Recognition of Fusarium EthD by a minibinder

The binder covered a surface of the Fusarium ethyl tert-butyl ether degradation protein EthD that ran from a helical stretch, across an exposed loop, to the edge of a strand. The structures and effects described here were model-based predictions, and none was tested experimentally.

Target sequence: MSHQAFVLYPSGPSFDMDYYLKKHMPFVSAKFGPLGLKSWKIISFEEGAPFQVQATLEWDSIEAIDKAVASEAGKEVFGDVPNFYSEQPVLLKGPVVGAETISSS

Starting binder, 65 residues: EVMNLRDIFKDPEYFEKYLRKLIRRLEELGESEERAEQIRRALEEYRENGLEEGLEVLEEIVREQ

The binder's N-terminal segment paired with the target's strand at Leu91 and Lys93. Its first helix lay over target residues Gly79 to Ser86, and its C-terminal end met the target's Glu87 and Gln88. Every mutation was made in the binder, and each variant was built from and compared with the incumbent, the best design up to that point.

Variant 1. Once glutamate 1 was changed to serine and methionine 3 to isoleucine, the design became a tighter binder in the prediction. Both positions kept their backbone hydrogen bonds to the target's Lys93 and Leu91. Met3 had rested against those two residues, whereas Ile3 lay against the target's Val69 and Leu91. A branched hydrophobic side chain plausibly suited this nonpolar patch, although the two mutations could not be credited separately. This variant became the incumbent.

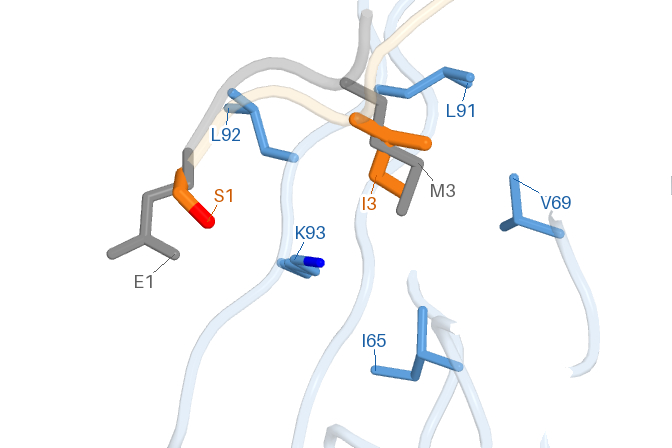
Glutamate 1 to serine and methionine 3 to isoleucine near target Val69, Leu91 and Lys93, with old side chains gray, new ones orange and target residues blue. Only one of the repeated predictions is pictured each time, with dashes for its possible hydrogen bonds; the description keeps to bonds found in a majority of the models.

Variant 2. Given leucine 5 to methionine and glutamine 65 to isoleucine, the variant was expected to fall short of the incumbent. It could not be placed reliably, leaving its contacts unknown. Leu5 had touched the target's Phe78, while Gln65 had lain against target Glu87 and hydrogen-bonded to the backbone of Gln88. An isoleucine side chain cannot form such a bond, which may have mattered. Neither mutation was kept.

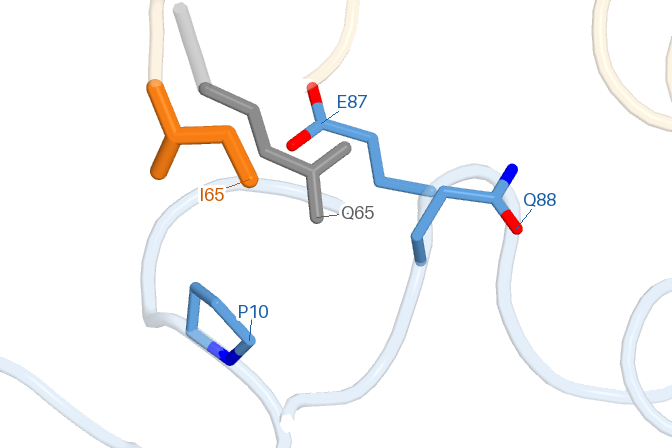
Glutamine 65 to isoleucine beside target Glu87 and Gln88.

Variant 3. With valine 2 changed to arginine and tyrosine 14 to alanine, the predicted affinity rose. Position 2 only grazed the target's strand before and after. Tyr14 had hydrogen-bonded to the backbone of the target's Lys75 and Gly79, whereas Ala14 kept only a contact with Lys75. The binder's Ser1 also settled against target Lys93. The contacts did not readily explain the gain, but the tyrosine was evidently dispensable. Both mutations were carried forward.

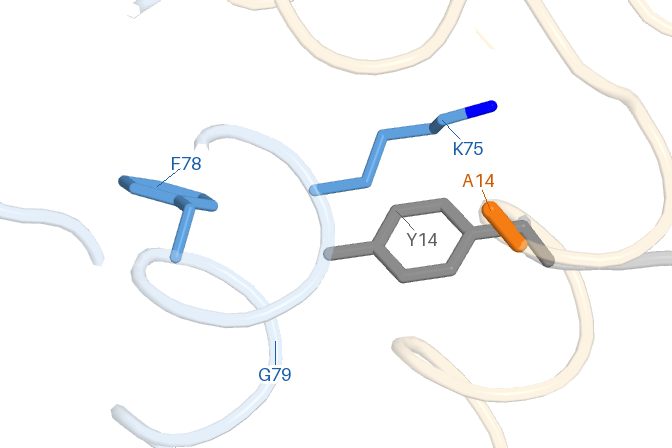
Tyrosine 14 to alanine beside target Lys75, Phe78 and Gly79.

Variant 4. Once glutamate 31 became aspartate and leucine 58 became asparagine, the design was modelled as a far weaker binder, with an uncertain placement. Glu31 had hydrogen-bonded to both the side chain and backbone of the target's Ser14, which the shorter aspartate might not reach. Leu58 had only brushed target Gln88, though a polar replacement could have unsettled the binder's own third helix. The incumbent stood.

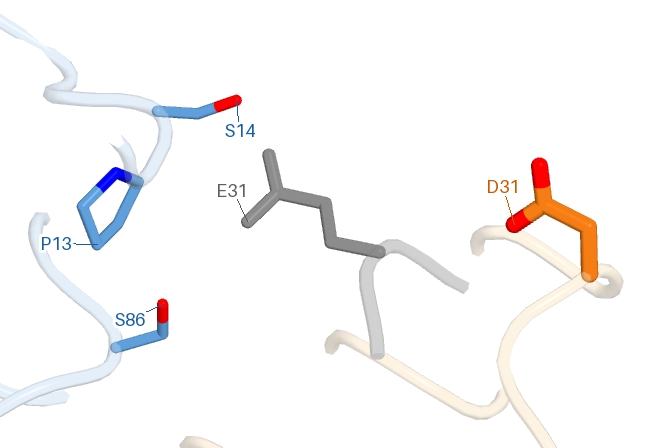
Glutamate 31 to aspartate near target Ser14, with the variant laid onto the earlier design's pose.

Variant 5. Given arginine 25 to alanine and arginine 35 to tryptophan, the variant was expected to bind far less well than the incumbent. No dependable complex emerged. Arg25 had stretched along the target's Pro82, Phe84, Tyr85 and Ser86, hydrogen-bonding to the backbone of Asn83 and Phe84. Arg35 had touched target Glu87 and hydrogen-bonded to Gln88. Alanine offers neither arginine's reach nor its donor groups, a likely cost, though the bulky tryptophan may have contributed. Both mutations were discarded.

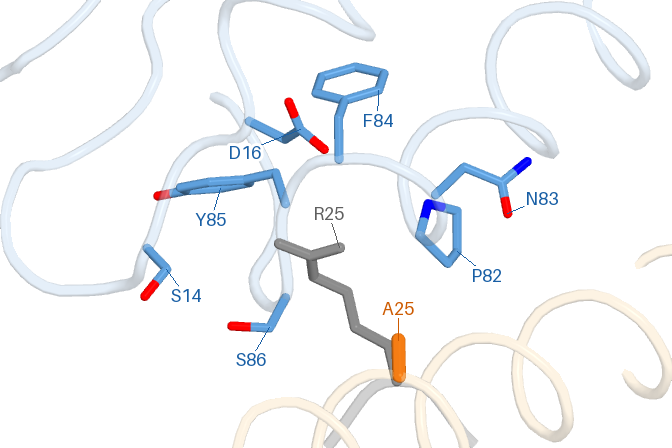
Arginine 25 to alanine beside target Pro82 to Ser86, with the variant laid onto the earlier design's pose.

Variant 6. With leucine 22 changed to lysine and glutamine 65 to tyrosine, the computed affinity fell sharply, and the binding mode was left in doubt. Leu22 had covered the target's Pro82 and Ser86, where a charged group would probably be costly to bury. Tyrosine was also unlikely to reproduce the bond from Gln65 to the backbone of target Gln88. The incumbent was retained.

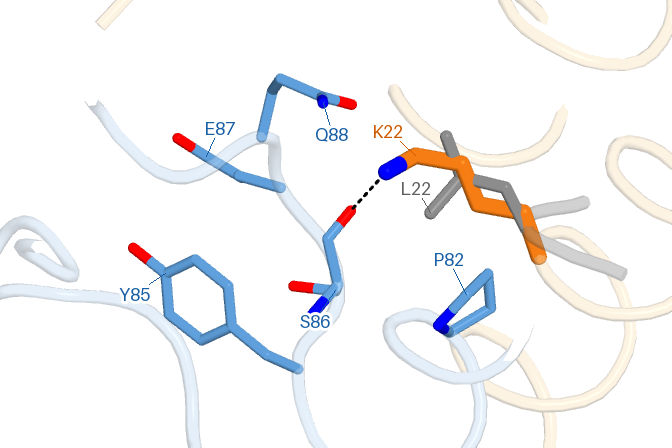
Leucine 22 to lysine near target Pro82 and Ser86.

Variant 7. Once lysine 21 became leucine and glutamine 65 became glutamate, the design was predicted to be a much weaker binder, and its position was unresolved. Lys21 had leaned on the target's Pro82 and hydrogen-bonded to the backbone of Gly79, a bond that leucine cannot supply. Glutamate at 65 lacked the amide donor of glutamine and would bring a negative charge near target Glu87. Either could have been responsible, and neither was kept.

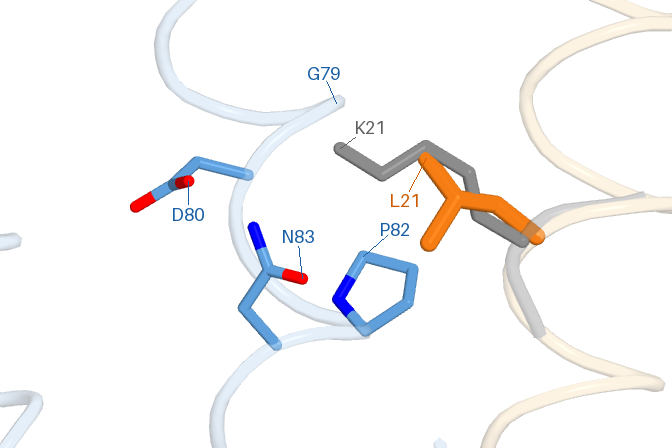
Lysine 21 to leucine near target Gly79 and Pro82, with the variant laid onto the earlier design's pose.

Variant 8. Given valine 62 to serine, the variant was expected to surpass the incumbent. Val62, in the third helix, had simply rested against the target's Gln88. Ser62 kept that contact and added a hydrogen bond, and the binder's Leu58 now lay against Gln88 too. A small hydroxyl group apparently suited this polar amide better than a hydrocarbon did. The variant became the new incumbent.

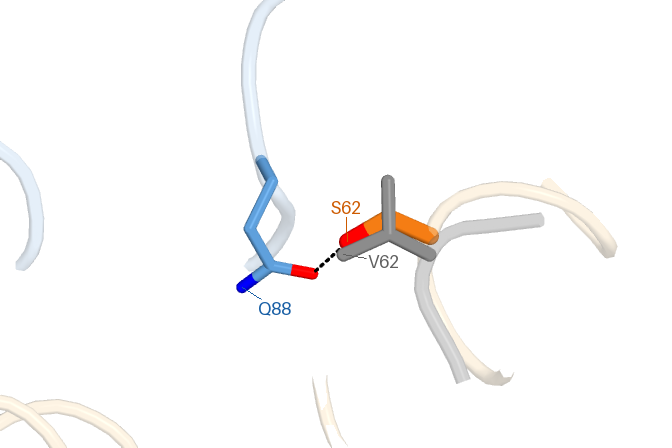
Valine 62 to serine beside target Gln88.

Variant 9. With aspartate 7 changed to glutamate and tyrosine 18 to leucine, the predicted affinity dropped steeply, and no trustworthy pose was found. Asp7 had scarcely reached the target's Val69 and Ala70. Tyr18, by contrast, had lain against target Phe78 and Pro82 and hydrogen-bonded to Gln88. Losing its ring and hydroxyl seemed the likelier cause, though this was not isolated. The incumbent stayed.

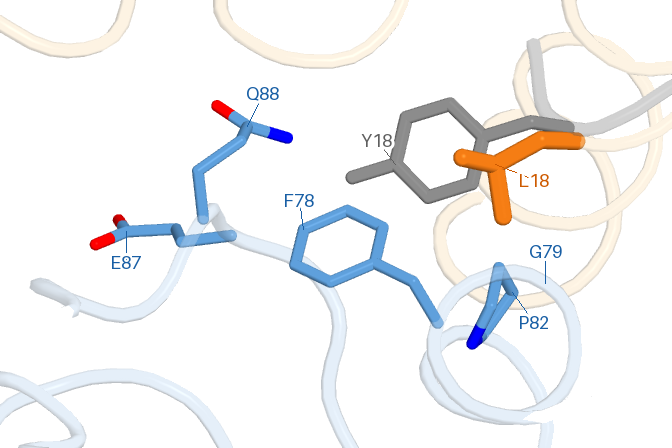
Tyrosine 18 to leucine among target Phe78, Pro82 and Gln88, with the variant laid onto the earlier design's pose.

Variant 10. Once lysine 21 became arginine, the design was neither a clearly tighter nor a clearly weaker binder in the prediction. Arg21 reproduced both the hydrogen bond to the backbone of the target's Gly79 and the contact with Pro82. Either long, positively charged donor appeared to serve, and lysine was retained.

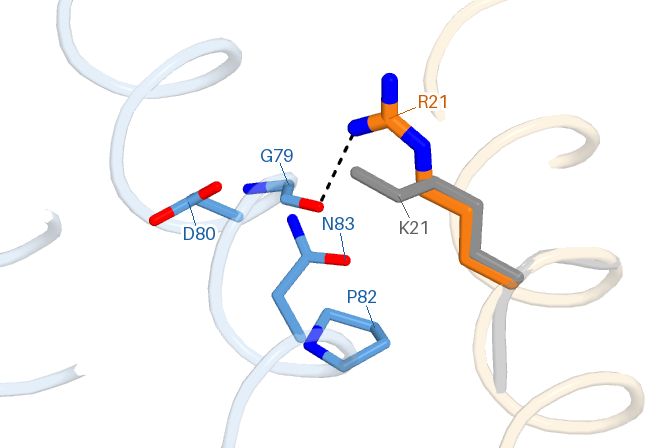
Lysine 21 to arginine near target Gly79 and Pro82.

Variant 11. Given leucine 22 to alanine, the variant was expected to fall far short of the incumbent. Ala22 hardly reached the target's Pro82 and Ser86, which leucine had covered, and the binder's Tyr18 lost its hydrogen bond to target Gln88. This single mutation suggested that the leucine's bulk both filled the interface and held a neighboring interaction in place. It was not adopted.

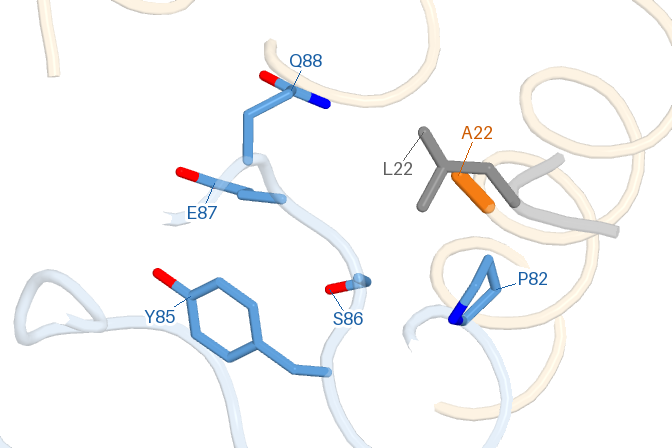
Leucine 22 to alanine near target Pro82, Ser86 and Gln88.

Variant 12. With arginine 35 changed to tyrosine, the modelled affinity fell. In the incumbent, Arg35 formed a salt bridge with the target's Glu87. Tyr35 still touched Glu87 and gained a hydrogen bond to target Gln88, but had no charge to pair. The binder's Ser62 also lost its bond to Gln88, and its Glu31 lost close contact with target Ser14. The new bond apparently did not repay these losses, and arginine stayed.

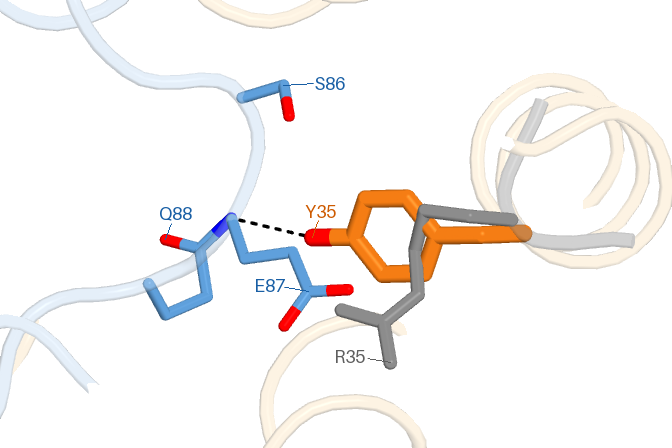
Arginine 35 to tyrosine beside target Glu87 and Gln88.

Variant 13. Once phenylalanine 9 became methionine and lysine 21 became valine, the design was computed to be a far weaker binder, without a well-defined placement. Phe9 had met the target's Phe78, an aromatic pairing that methionine might imitate poorly. Valine, like leucine earlier, could not replace the bond from Lys21 to the backbone of target Gly79. Both mutations were dropped.

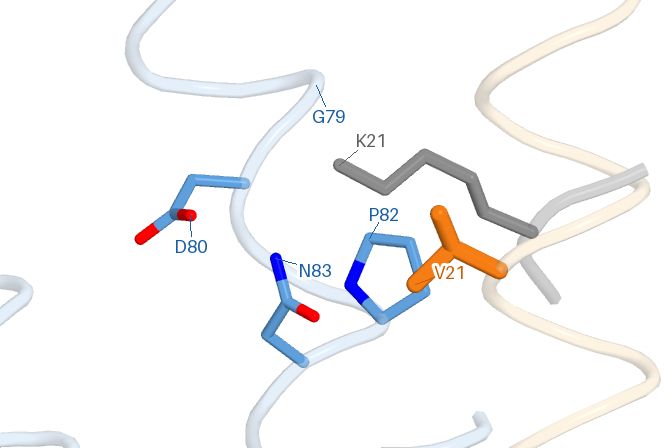
Lysine 21 to valine near target Gly79 and Pro82.

Variant 14. Given tyrosine 18 to asparagine and lysine 21 to histidine, the variant was expected to trail the incumbent by a wide margin. Its pose was unreliable. Both new residues can form hydrogen bonds, but they were perhaps too short to reach the target's Gln88 and Gly79, respectively, while still covering Pro82. The incumbent was unchanged.

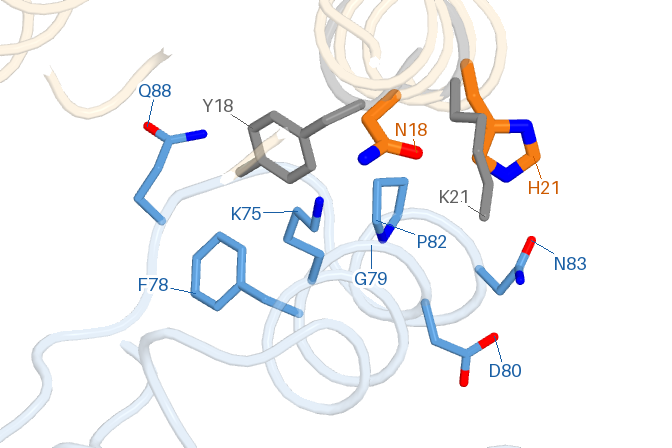
Tyrosine 18 to asparagine and lysine 21 to histidine near target Gly79, Pro82 and Gln88, with the variant laid onto the earlier design's pose.

Variant 15. With leucine 5 changed to methionine and lysine 10 to threonine, the predicted affinity rose. Position 5 exchanged its contact with the target's Phe78 for one with Gln88. Lys10 had only skimmed target Ala70, whereas Thr10 hydrogen-bonded to target Lys75, which lost its salt bridge with the binder's Asp11. Removing a positive charge near Lys75 may have helped, though neither mutation was tested alone. The tolerance of Met5 here cast suspicion on isoleucine 65 in variant 2. This variant became the incumbent.

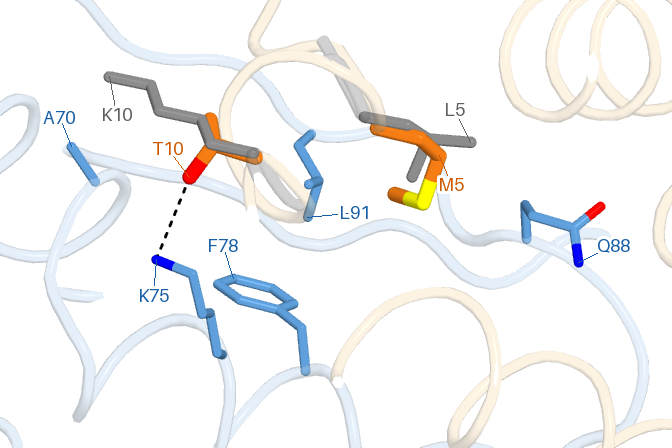
Leucine 5 to methionine and lysine 10 to threonine near target Lys75, Phe78 and Gln88.

Variant 16. Once tyrosine 18 and leucine 22 each became glutamate, the design was modelled as a much weaker binder that could not be positioned with confidence. Both original residues had enclosed the target's Pro82. Carboxylates there would probably be poor partners for its nonpolar ring and, a helical turn apart, might repel each other. Neither was kept.

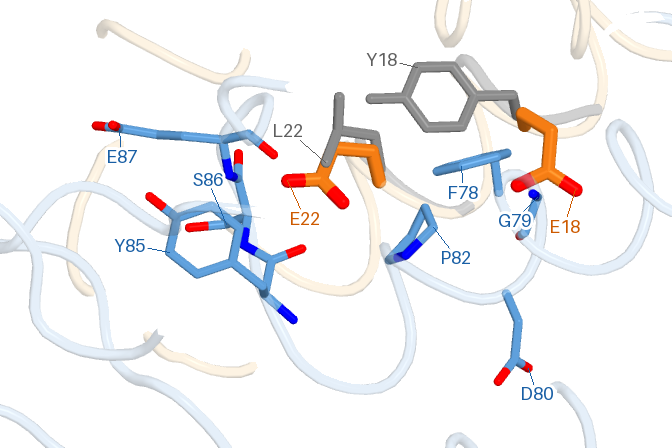
Tyrosine 18 and leucine 22 to glutamate near target Pro82 and Ser86, with the variant laid onto the earlier design's pose.

Variant 17. Given tyrosine 18 to histidine and leucine 29 to methionine, the variant was expected to bind far more weakly than the incumbent, and its placement was doubtful. Leu29 had made only glancing contact with the target's Ser14. Histidine preserved a ring at 18 but may have been too short to span target Pro82 and Gln88 as tyrosine had. The incumbent stood.

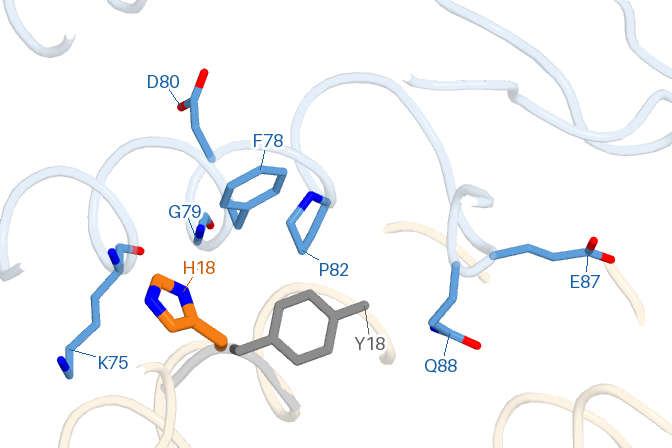
Tyrosine 18 to histidine near target Pro82 and Gln88, with the variant laid onto the earlier design's pose.

The best design overall was variant 15, which had a confidently modelled interface and was predicted to bind far better than the start. It had accumulated Ser1, Arg2, Ile3, Met5, Thr10, Ala14 and Ser62.

Final binder: SRINMRDIFTDPEAFEKYLRKLIRRLEELGESEERAEQIRRALEEYRENGLEEGLEVLEEISREQ

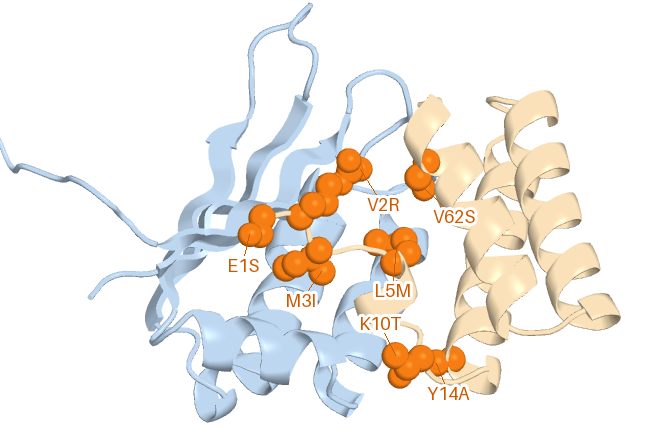
The final complex, with the target pale blue, the binder pale orange and side chains that differ from the start as orange spheres.

The predictions favored a binder that surrounded the target's Pro82 with a bulky hydrophobic residue at 22, a tyrosine at 18 reaching Gln88, and long basic side chains at 21 and 25 bonding to the target backbone. Around the target's Glu87 and Gln88, they favored polar partners: arginine at 35, serine at 62 and glutamine at 65. At the margins, the preferred design paired its backbone with the target's strand, set isoleucine 3 against Val69 and Leu91, and offered phenylalanine 9 to Phe78, threonine 10 to Lys75 and glutamate 31 to Ser14, while position 14 could be small.

The predictions argued most directly against shrinking the binder's Leu22 or trading its Arg35 for tyrosine. On the less certain evidence of paired mutations, they also disfavored charge at 18 or 22, shorter side chains at 18, 21, 25 or 31, and replacement of Gln65.